The target is a K Homology domain-containing protein from Aegilops tauschii subsp. strangulata.

Target sequence: VETVQPGTPVRSPANNDAQESHTIGVADEHIGAVVGRAGRNITEIIQQASGTRIKISDRGDFIPGTSDRKVTITGTSEAIQAAEAMIMQRVTASQER

Starting antibody Fv, numbered sequentially along each chain: VH: QVQLVQSGAEVKKPGSSVKVSCKASGGTISGSVISWVRQAPGQGLEWMGWIIPSFGVTNYAQKFQGRVIITADESSNTAYMELNSLKSEDTAVYYCAKMERSDDDDPLDSYDIAYGIWGQGTMVTVSS VL: DIVLTQTPLSLPVSLGDQASISCRSSQSLLDSDGNTYLHWYLQKPGQSPKLLIYKASNRYSGVPDRFSGSGSGTDFTLKISRVEAEDLGVYFCSQDFDLSKITFGAGTKLELK

Backbone model:
Amino acid sequence: VETVQPGTPVRSPANNDAQESHTIGVADEHIGAVVGRAGRNITEIIQQASGTRIKISDRGDFIPGTSDRKVTITGTSEAIQAAEAMIMQRVTASQER
Amino acid sequence: QVQLVQSGAEVKKPGSSVKVSCKASGGTISGSVISWVRQAPGQGLEWMGWIIPSFGVTNYAQKFQGRVIITADESSNTAYMELNSLKSEDTAVYYCAKMERSDDDDPLDSYDIAYGIWGQGTMVTVSS
Amino acid sequence: DIVLTQTPLSLPVSLGDQASISCRSSQSLLDSDGNTYLHWYLQKPGQSPKLLIYKASNRYSGVPDRFSGSGSGTDFTLKISRVEAEDLGVYFCSQDFDLSKITFGAGTKLELK
């Protein structure tokens, strides 16, 4: 799995603390496994990773030089690490099919 | 119950674009998947792509990659399909369809059904 | 791409007949979650498709029990025990096992003799 540099840290004036963004690359062929049917897998990830926000780039908006979609995770550092781990677990399971 | 109402028929010239809307009433476009499917006169059904509105995640059929843009606006409860560089072969009825789940409000504790809710279809005619 | 082959393409019937429509998939539609992602739709003349059977054998809400679906892996059948006039139209099988490419069979037209 190809990792891109973290996105711009998110700073919130009153209601959010220590919000950051991190972008990883996921091969286009495995995005379906990350998202799951009707978003089931990505919804589970968000709930277990303490309410992170996850955005996935459109098809055709790949990390330069690859066929990887950009997956941007926003939240606290700990939530981002948890979400990334769960995403990569889904990618690994999809590769074994 | 939940209904999908599509925008009206359109007549287009080759090389132009069309944007078809699909508005939900009696329920939301969120919480599941909206697919776009077309049917040329006298022909079968052809899937074009889907969107998961809650995340903005799209997936397009290879045939339409680069020509189709599927979007959703949760605040207006409306999904859109835009098809660019129209050709006469794009003459078809365009449908939106919503994936049904046993409980759209609780995706982790529900089971998926299939596309049970379809719009009425939008005829797009491409002629010179 | 997963190819769905329907037979027959045209099925002439008399009202009250039993009808049987086949859908064969180029690969298994049984997913690791235990579900089989093969669905059946009916499109009546001038109407949108309507879901009849989902996940091979489950009747959708409001679908009469004269409709049944069966099959395993790659071979699927839709049966109508007694055809009624409202059943006439084109039947499509569809798969969403492959989330990157949803496909449909070519359709089977159920029509009066």

All structures and binding effects described here were computed rather than measured.

## Round 1: heavy 112 and light 37

Heavy p.Asp112Leu in CDR-H3 was paired with light p.Tyr37Phe in CDR-L1, and predicted affinity decreased sharply. Heavy Asp112 had formed a salt bridge with target Arg40, while light Tyr37 had packed against and hydrogen-bonded to target Arg37. Neither replacement kept the polar group involved, which may have mattered beside these arginines. The variant could not be placed reliably on the target, and the starting design remained the parent sequence.

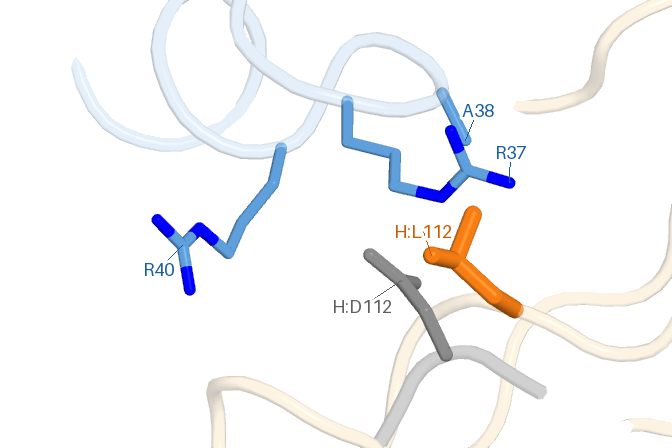
Heavy p.Asp112Leu near target Arg37, Ala38 and Arg40, with the old side chain gray, the new one orange and target residues blue. These views use one predicted model apiece and draw its polar contacts as dashes; a bond that most other predictions lack is treated as absent in the text.

## Round 2: heavy 101 and light 99

With heavy p.Arg101Phe in CDR-H3 and light p.Leu99Phe in CDR-L3, predicted affinity was much higher. Heavy Arg101 had packed on target Ala38 and hydrogen-bonded to its backbone, but lay close to the like charge of target Arg40. Phenylalanine kept the packing and plausibly relieved that repulsion. Light Phe99 touched target Ala38 as well as Arg37, which the leucine had already reached.

CDR-H3 lost several contacts with target Arg40, while heavy Pro53, Ser54 and Phe55 gained backbone hydrogen bonds to the target strand at Lys55 and Ile56. Either mutation could have driven the gain, and both were carried forward.

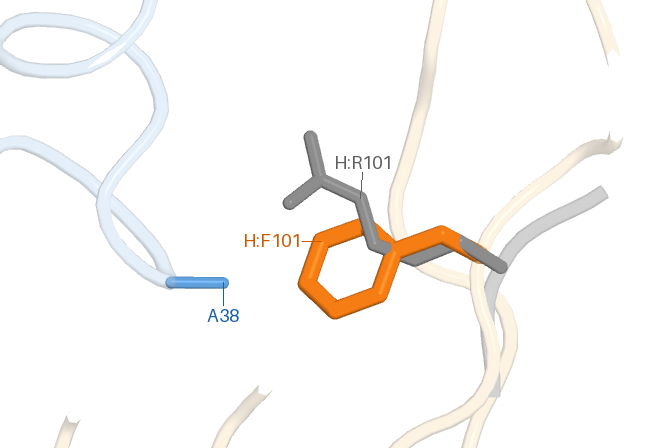
Heavy p.Arg101Phe beside target Ala38, with the old binder laid onto the new pose.

## Round 3: heavy 54 and light 33

Heavy p.Ser54Ala in CDR-H2 and light p.Asp33Glu in CDR-L1 made the antibody more likely to bind, by the model. Both preserved their contacts, a backbone hydrogen bond to target Lys55 and a salt bridge to target Arg40, respectively. Heavy Phe55 gained packing on target Ile54, while heavy Asp112 lost its bridge to target Arg40 and light Tyr37 its hydrogen bond to target Arg37. This mixed exchange did not clearly explain the improvement. Both mutations joined the parent sequence.

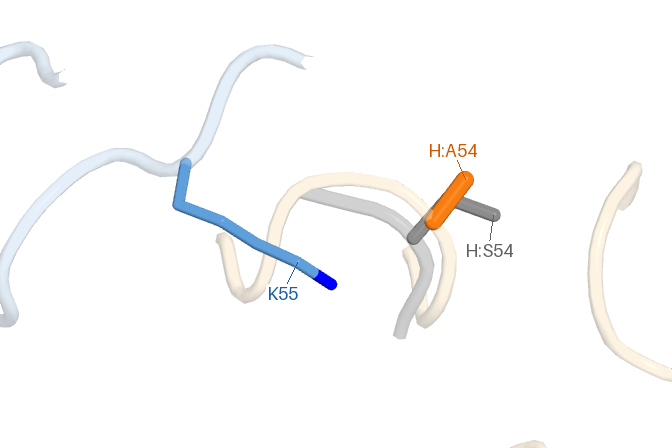
Heavy p.Ser54Ala beside target Lys55.

## Round 4: heavy 56

Predicted affinity decreased with heavy p.Gly56Phe in CDR-H2. The glycine had only grazed target Lys55, Ile56 and Asp58. The new ring packed on target Lys55, but heavy Pro53 lost its backbone hydrogen bond to that residue and heavy Ile52 its packing on target Ala38. Glycine allows close approach and unusual backbone angles, so a bulky replacement may have disturbed the loop. The mutation was dropped.

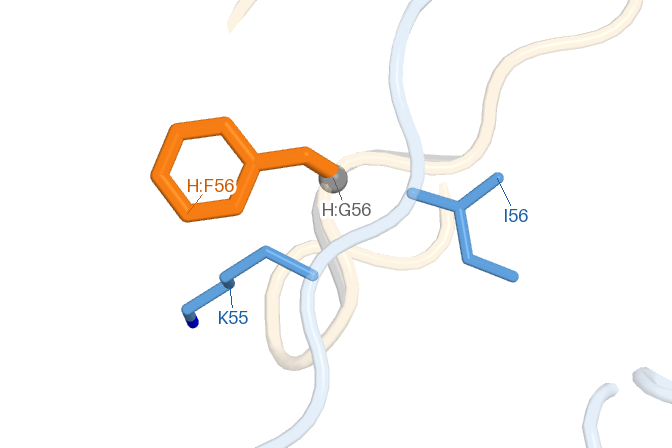
Heavy p.Gly56Phe near target Lys55 and Ile56.

## Round 5: heavy 57

The variant with heavy p.Val57Leu, also in CDR-H2, was expected to be a much weaker binder. Valine had packed on target Val35 and Ile56, whereas leucine retained only Val35. Heavy Ile52 also lost its packing on target Ala38, and light Glu33 its bridge to target Arg40. Both side chains are hydrophobic, so the site probably preferred valine's compact shape. Valine stayed.

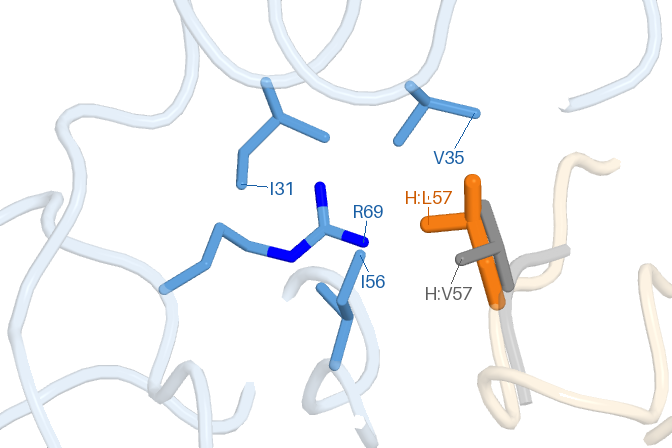
Heavy p.Val57Leu among target Ile31, Val35, Ile56 and Arg69.

## Round 6: light 37

Light p.Tyr37Trp in CDR-L1 gave a far lower predicted affinity. Both rings packed on target Arg37, but the surroundings shifted. Heavy Asp112 lost its packing on target Arg37 and Ala38, and light Glu33 its bridge to target Arg40. New contacts from heavy Met99, Pro107 and Leu108 apparently did not compensate. The larger indole may have crowded the space around target Arg37, and it was not kept.

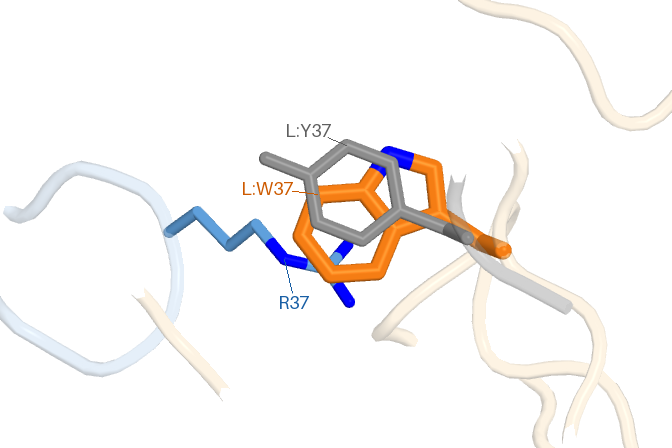
Light p.Tyr37Trp against target Arg37.

## Round 7: heavy 31

Predicted affinity increased when heavy p.Gly31Leu was introduced in CDR-H1. Glycine had made no lasting contact, whereas leucine packed on Thr43 in a target helix. Threonine's methyl group offers a small nonpolar surface, and covering it plausibly supplied the gain. Heavy Ile52's packing on target Ala38 and light Glu33's bridge to target Arg40 disappeared here too, so those losses alone were unlikely to explain the earlier setbacks. This variant became the parent sequence.

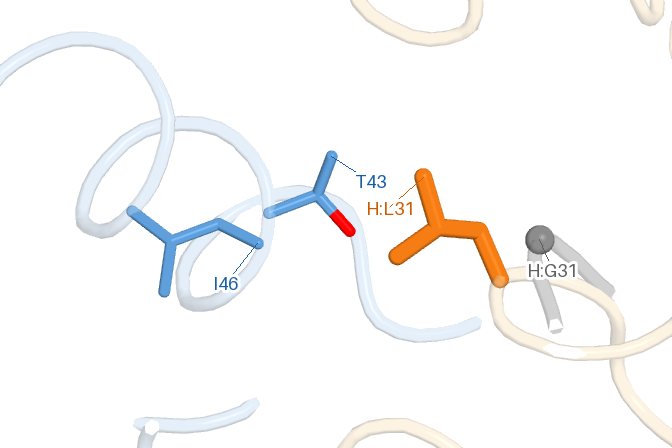
Heavy p.Gly31Leu near target Thr43 and Ile46.

## Round 8: light 37

Made on its own, light p.Tyr37Phe left predicted affinity about the same. Phenylalanine packed on target Arg37 as tyrosine had, suggesting that the hydroxyl was dispensable. This cast suspicion on heavy p.Asp112Leu in round 1, although the tyrosine had still been making a hydrogen bond in that earlier background. The parent sequence kept tyrosine.

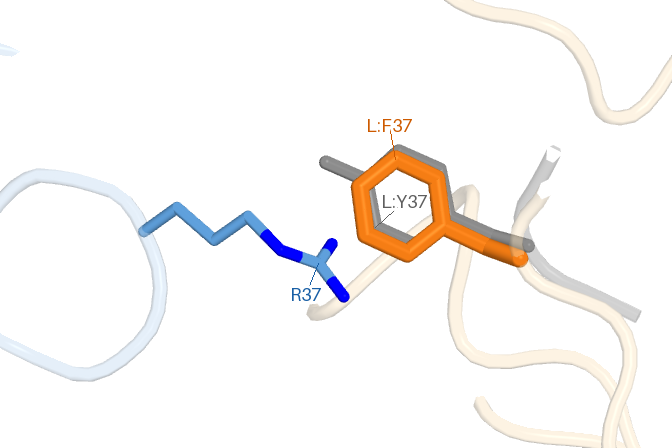
Light p.Tyr37Phe against target Arg37.

## Round 9: heavy 31 and light 99

Combining heavy p.Leu31Asn with light p.Phe99Trp made binding far less likely, by the model. The polar asparagine gave up leucine's packing on target Thr43, while tryptophan still packed on target Arg37 and Ala38. The lost contact offered one explanation, but a cost from tryptophan's bulk could not be excluded. Neither mutation was retained.

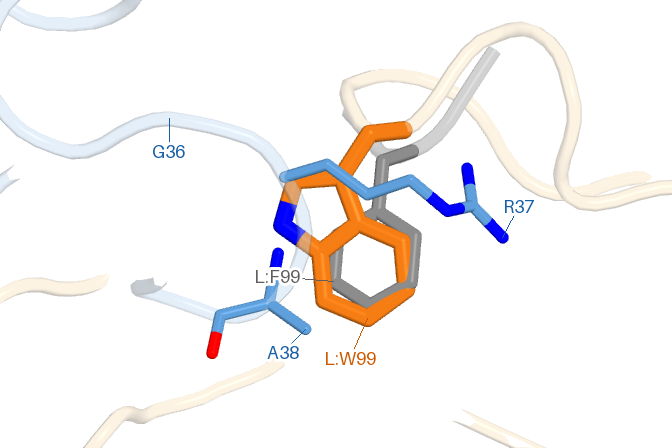
Light p.Phe99Trp near target Gly36, Arg37 and Ala38.

## Round 10: heavy 55 and 59

Two CDR-H2 mutations, heavy p.Phe55Leu and p.Asn59Tyr, together lowered predicted affinity greatly. Heavy Phe55 had packed across target Ile42, Ile46 and Ile54. Leucine kept the backbone hydrogen bond to target Ile56 but no longer reached Ile46, perhaps covering this hydrophobic patch less fully. Heavy Asn59 had only brushed target Arg59, and tyrosine found no steady partner. Although heavy Glu74 gained a salt bridge to target Arg53, the pair was discarded.

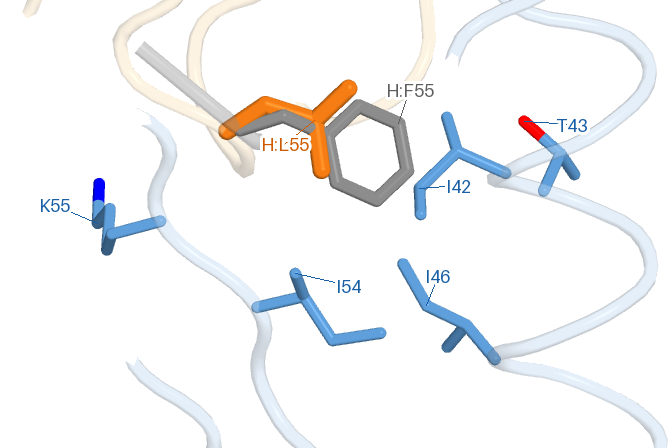
Heavy p.Phe55Leu among target Ile42, Thr43, Ile46, Ile54 and Lys55.

## Round 11: light 97

After light p.Phe97Leu in CDR-L3, the antibody was about as likely to bind as before, by the model. Phenylalanine had made only glancing contact with target Arg37. Leucine formed a backbone hydrogen bond to it, and heavy Glu74 again bridged to target Arg53. These additions brought no clear benefit, and the side chain at light 97 seemed to matter little. The parent sequence was unchanged.

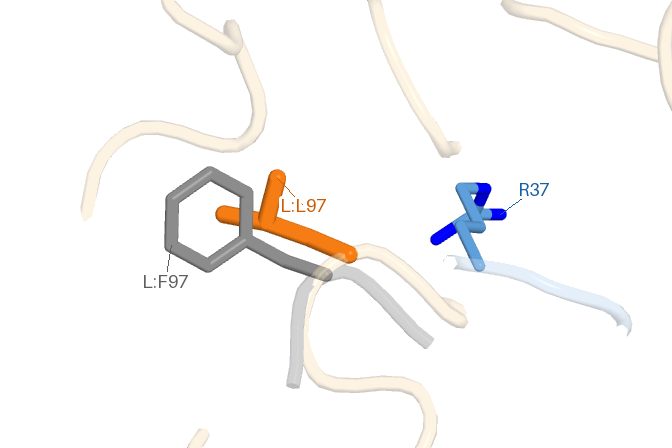
Light p.Phe97Leu near target Arg37.

## Round 12: light 99

Light p.Phe99Asn produced essentially no change in predicted affinity. The packing on target Arg37 and Ala38 vanished, and asparagine made no stable contact in its place. The ring therefore seemed to contribute little in this background. That hinted, without proving it, that replacing heavy Arg101 had mattered more in round 2. Phenylalanine remained in the parent sequence.

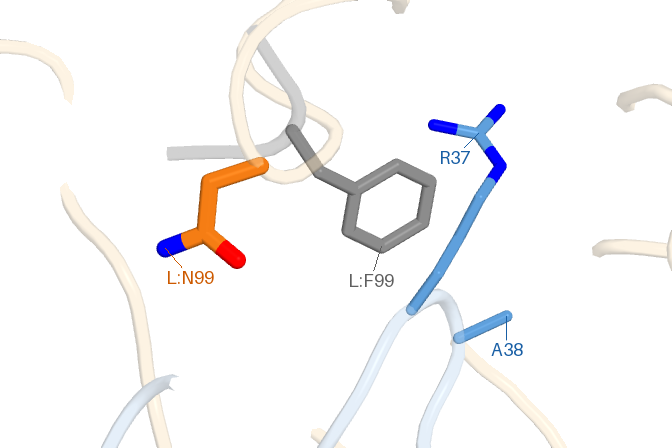
Light p.Phe99Asn near target Arg37 and Ala38.

## Round 13: heavy 57 and 110

Heavy p.Val57Lys in CDR-H2, together with heavy p.Ser110Gly in CDR-H3, caused a large decrease in predicted affinity. Heavy Val57 had packed on target Val35, and heavy Ser110 had made a backbone hydrogen bond to target Arg40. No dependable pose emerged for the variant. A long, charged lysine probably suited valine's hydrophobic site poorly, and glycine may have loosened CDR-H3, but the effects could not be separated. Both were set aside.

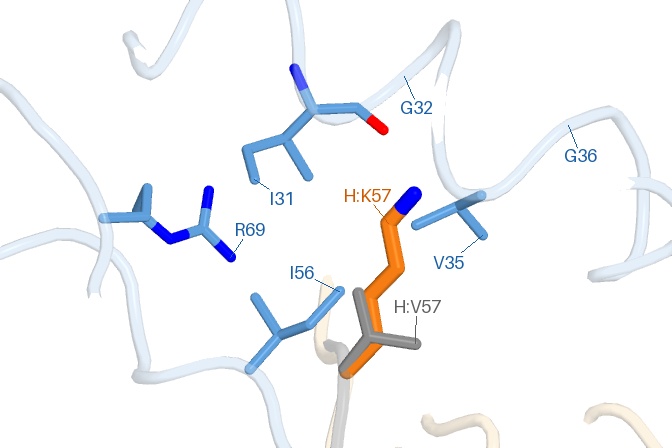
Heavy p.Val57Lys near target Val35, Ile56 and Arg69, with the variant laid onto the earlier design's pose.

## Round 14: heavy 31

Predicted affinity was lower with heavy p.Leu31Ala. Alanine did not maintain leucine's packing on target Thr43. Glycine and asparagine had also missed that contact, so the position appeared to need a nonpolar side chain long enough to reach the helix. Leucine was retained.

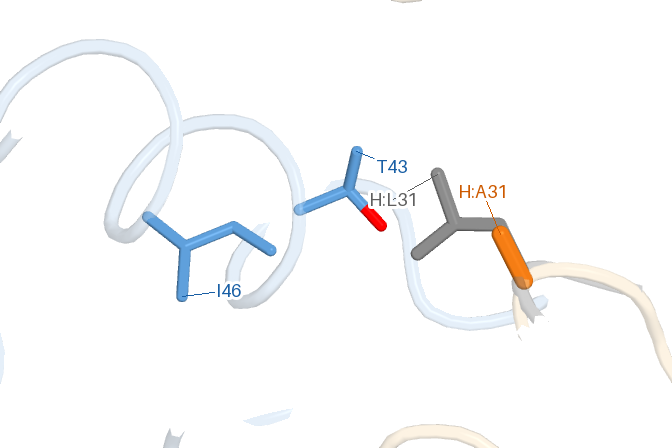
Heavy p.Leu31Ala near target Thr43 and Ile46.

## Round 15: heavy 101 and light 99

A variant carrying heavy p.Phe101Met and light p.Phe99Glu was expected to be about as strong a binder as the parent sequence. Methionine preserved the packing on target Ala38. Glutamate packed on target Arg37 and hydrogen-bonded to the backbone of Ala38, while light Phe97 gained a backbone hydrogen bond to target Arg37. Unless opposing effects cancelled, heavy 101 could accept an uncharged hydrophobic side chain without a ring. Neither mutation was carried forward.

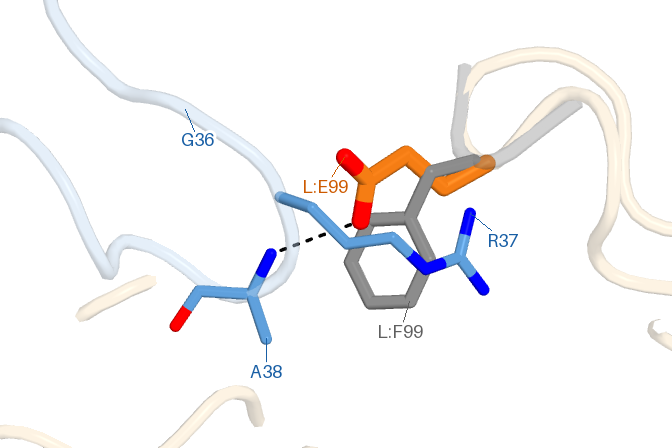
Light p.Phe99Glu near target Gly36, Arg37 and Ala38.

## Round 16: heavy 52

Heavy p.Ile52Val in CDR-H2 made the antibody much less likely to bind, by the model. Isoleucine had only lightly touched target Val35, Ala38 and Gly39, yet removing a single methylene group left no trustworthy pose. Those faint contacts did not explain so large an effect. Isoleucine may have supported the shape of CDR-H2, and it stayed in place.

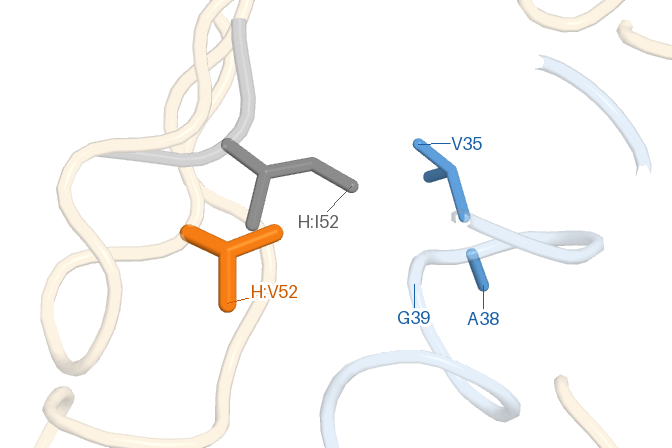
Heavy p.Ile52Val near target Val35, Ala38 and Gly39.

## Round 17: heavy 33 and 58

Predicted affinity decreased steeply with heavy p.Val33Gly in CDR-H1 and heavy p.Thr58Tyr in CDR-H2. Valine had packed on target Ala38, and threonine had hydrogen-bonded to target Asp58. Glycine offers no side chain for packing, and tyrosine holds its hydroxyl much farther from the backbone, so either could have done harm. The complex could not be modelled with confidence, and both mutations were dropped.

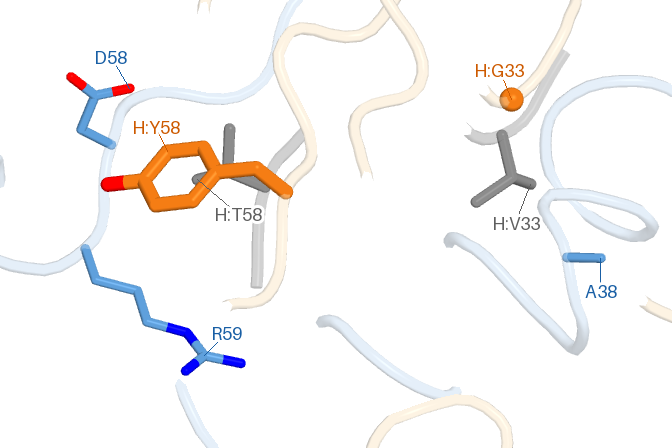
Heavy p.Thr58Tyr and p.Val33Gly near target Ala38, Asp58 and Arg59.

## Round 18: heavy 54 and 55

With heavy p.Ala54Phe and p.Phe55Tyr in CDR-H2, the antibody was expected to be a weaker binder. Heavy Phe54 kept the backbone hydrogen bond to target Lys55, added one to Arg53, and packed on target Ile46 and Arg53. Heavy Tyr55 retained phenylalanine's contacts and hydrogen-bonded to target Thr43. Heavy Tyr60 and Glu74 also gained contacts, with target Asp58 and Arg53 respectively. This richer interface did not account for the decline, though crowding or the cost of burying a hydroxyl might have. The parent sequence stood.

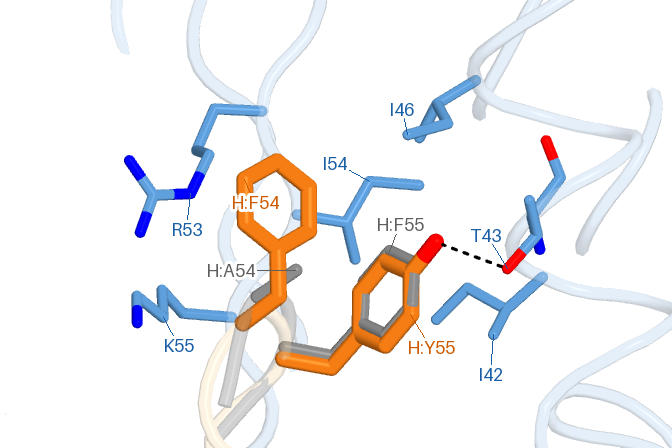
Heavy p.Phe55Tyr and p.Ala54Phe among target Ile42, Thr43, Ile46, Arg53, Ile54 and Lys55.

## The final design

The best design came from round 7. It carried heavy p.Gly31Leu, p.Ser54Ala and p.Arg101Phe, with light p.Asp33Glu and p.Leu99Phe. Its predicted affinity was far higher than that of the starting design, and its interface was modelled with confidence.

Final sequence: VH: QVQLVQSGAEVKKPGSSVKVSCKASGGTISLSVISWVRQAPGQGLEWMGWIIPAFGVTNYAQKFQGRVIITADESSNTAYMELNSLKSEDTAVYYCAKMEFSDDDDPLDSYDIAYGIWGQGTMVTVSS VL: DIVLTQTPLSLPVSLGDQASISCRSSQSLLDSEGNTYLHWYLQKPGQSPKLLIYKASNRYSGVPDRFSGSGSGTDFTLKISRVEAEDLGVYFCSQDFDFSKITFGAGTKLELK

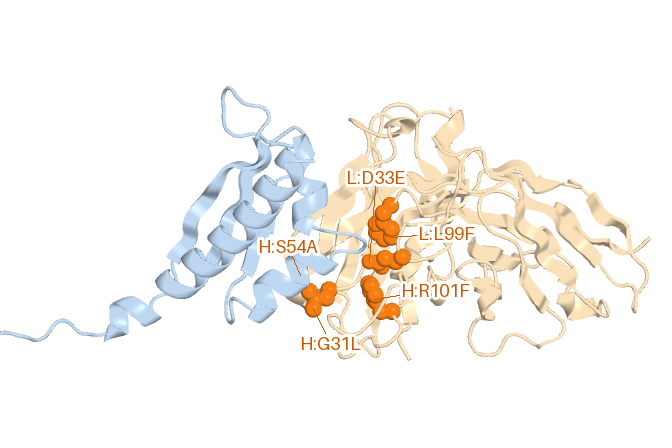
The whole final complex, with the target pale blue, the binder pale orange and side chains that differ from the start as orange spheres.

## What this target wants

The predictions favored a closely fitted CDR-H2 running along the target strand at Lys55 and Ile56, held by backbone hydrogen bonds. Heavy Phe55 covered target Ile42, Ile46 and Ile54, compact heavy Val57 met target Val35, and heavy Thr58 hydrogen-bonded to target Asp58. Isoleucine was preferred at heavy 52 and glycine at heavy 56, while the best design kept a small residue at heavy 54.

Nearby, they favored a leucine-sized nonpolar group at heavy 31 against target Thr43, and uncharged hydrophobic residues at heavy 33 and 101 against target Ala38. Target Arg37 was best met by tyrosine or phenylalanine at light 37, with heavy Asp112 and light Asp96 supplying salt bridges. Light 97 and 99 appeared more tolerant.

The predictions argued against positive charge near target Arg40, tryptophan at light 37, longer side chains at heavy 57 and added bulk at heavy 56. Extra contacts alone were an unreliable guide to higher predicted affinity.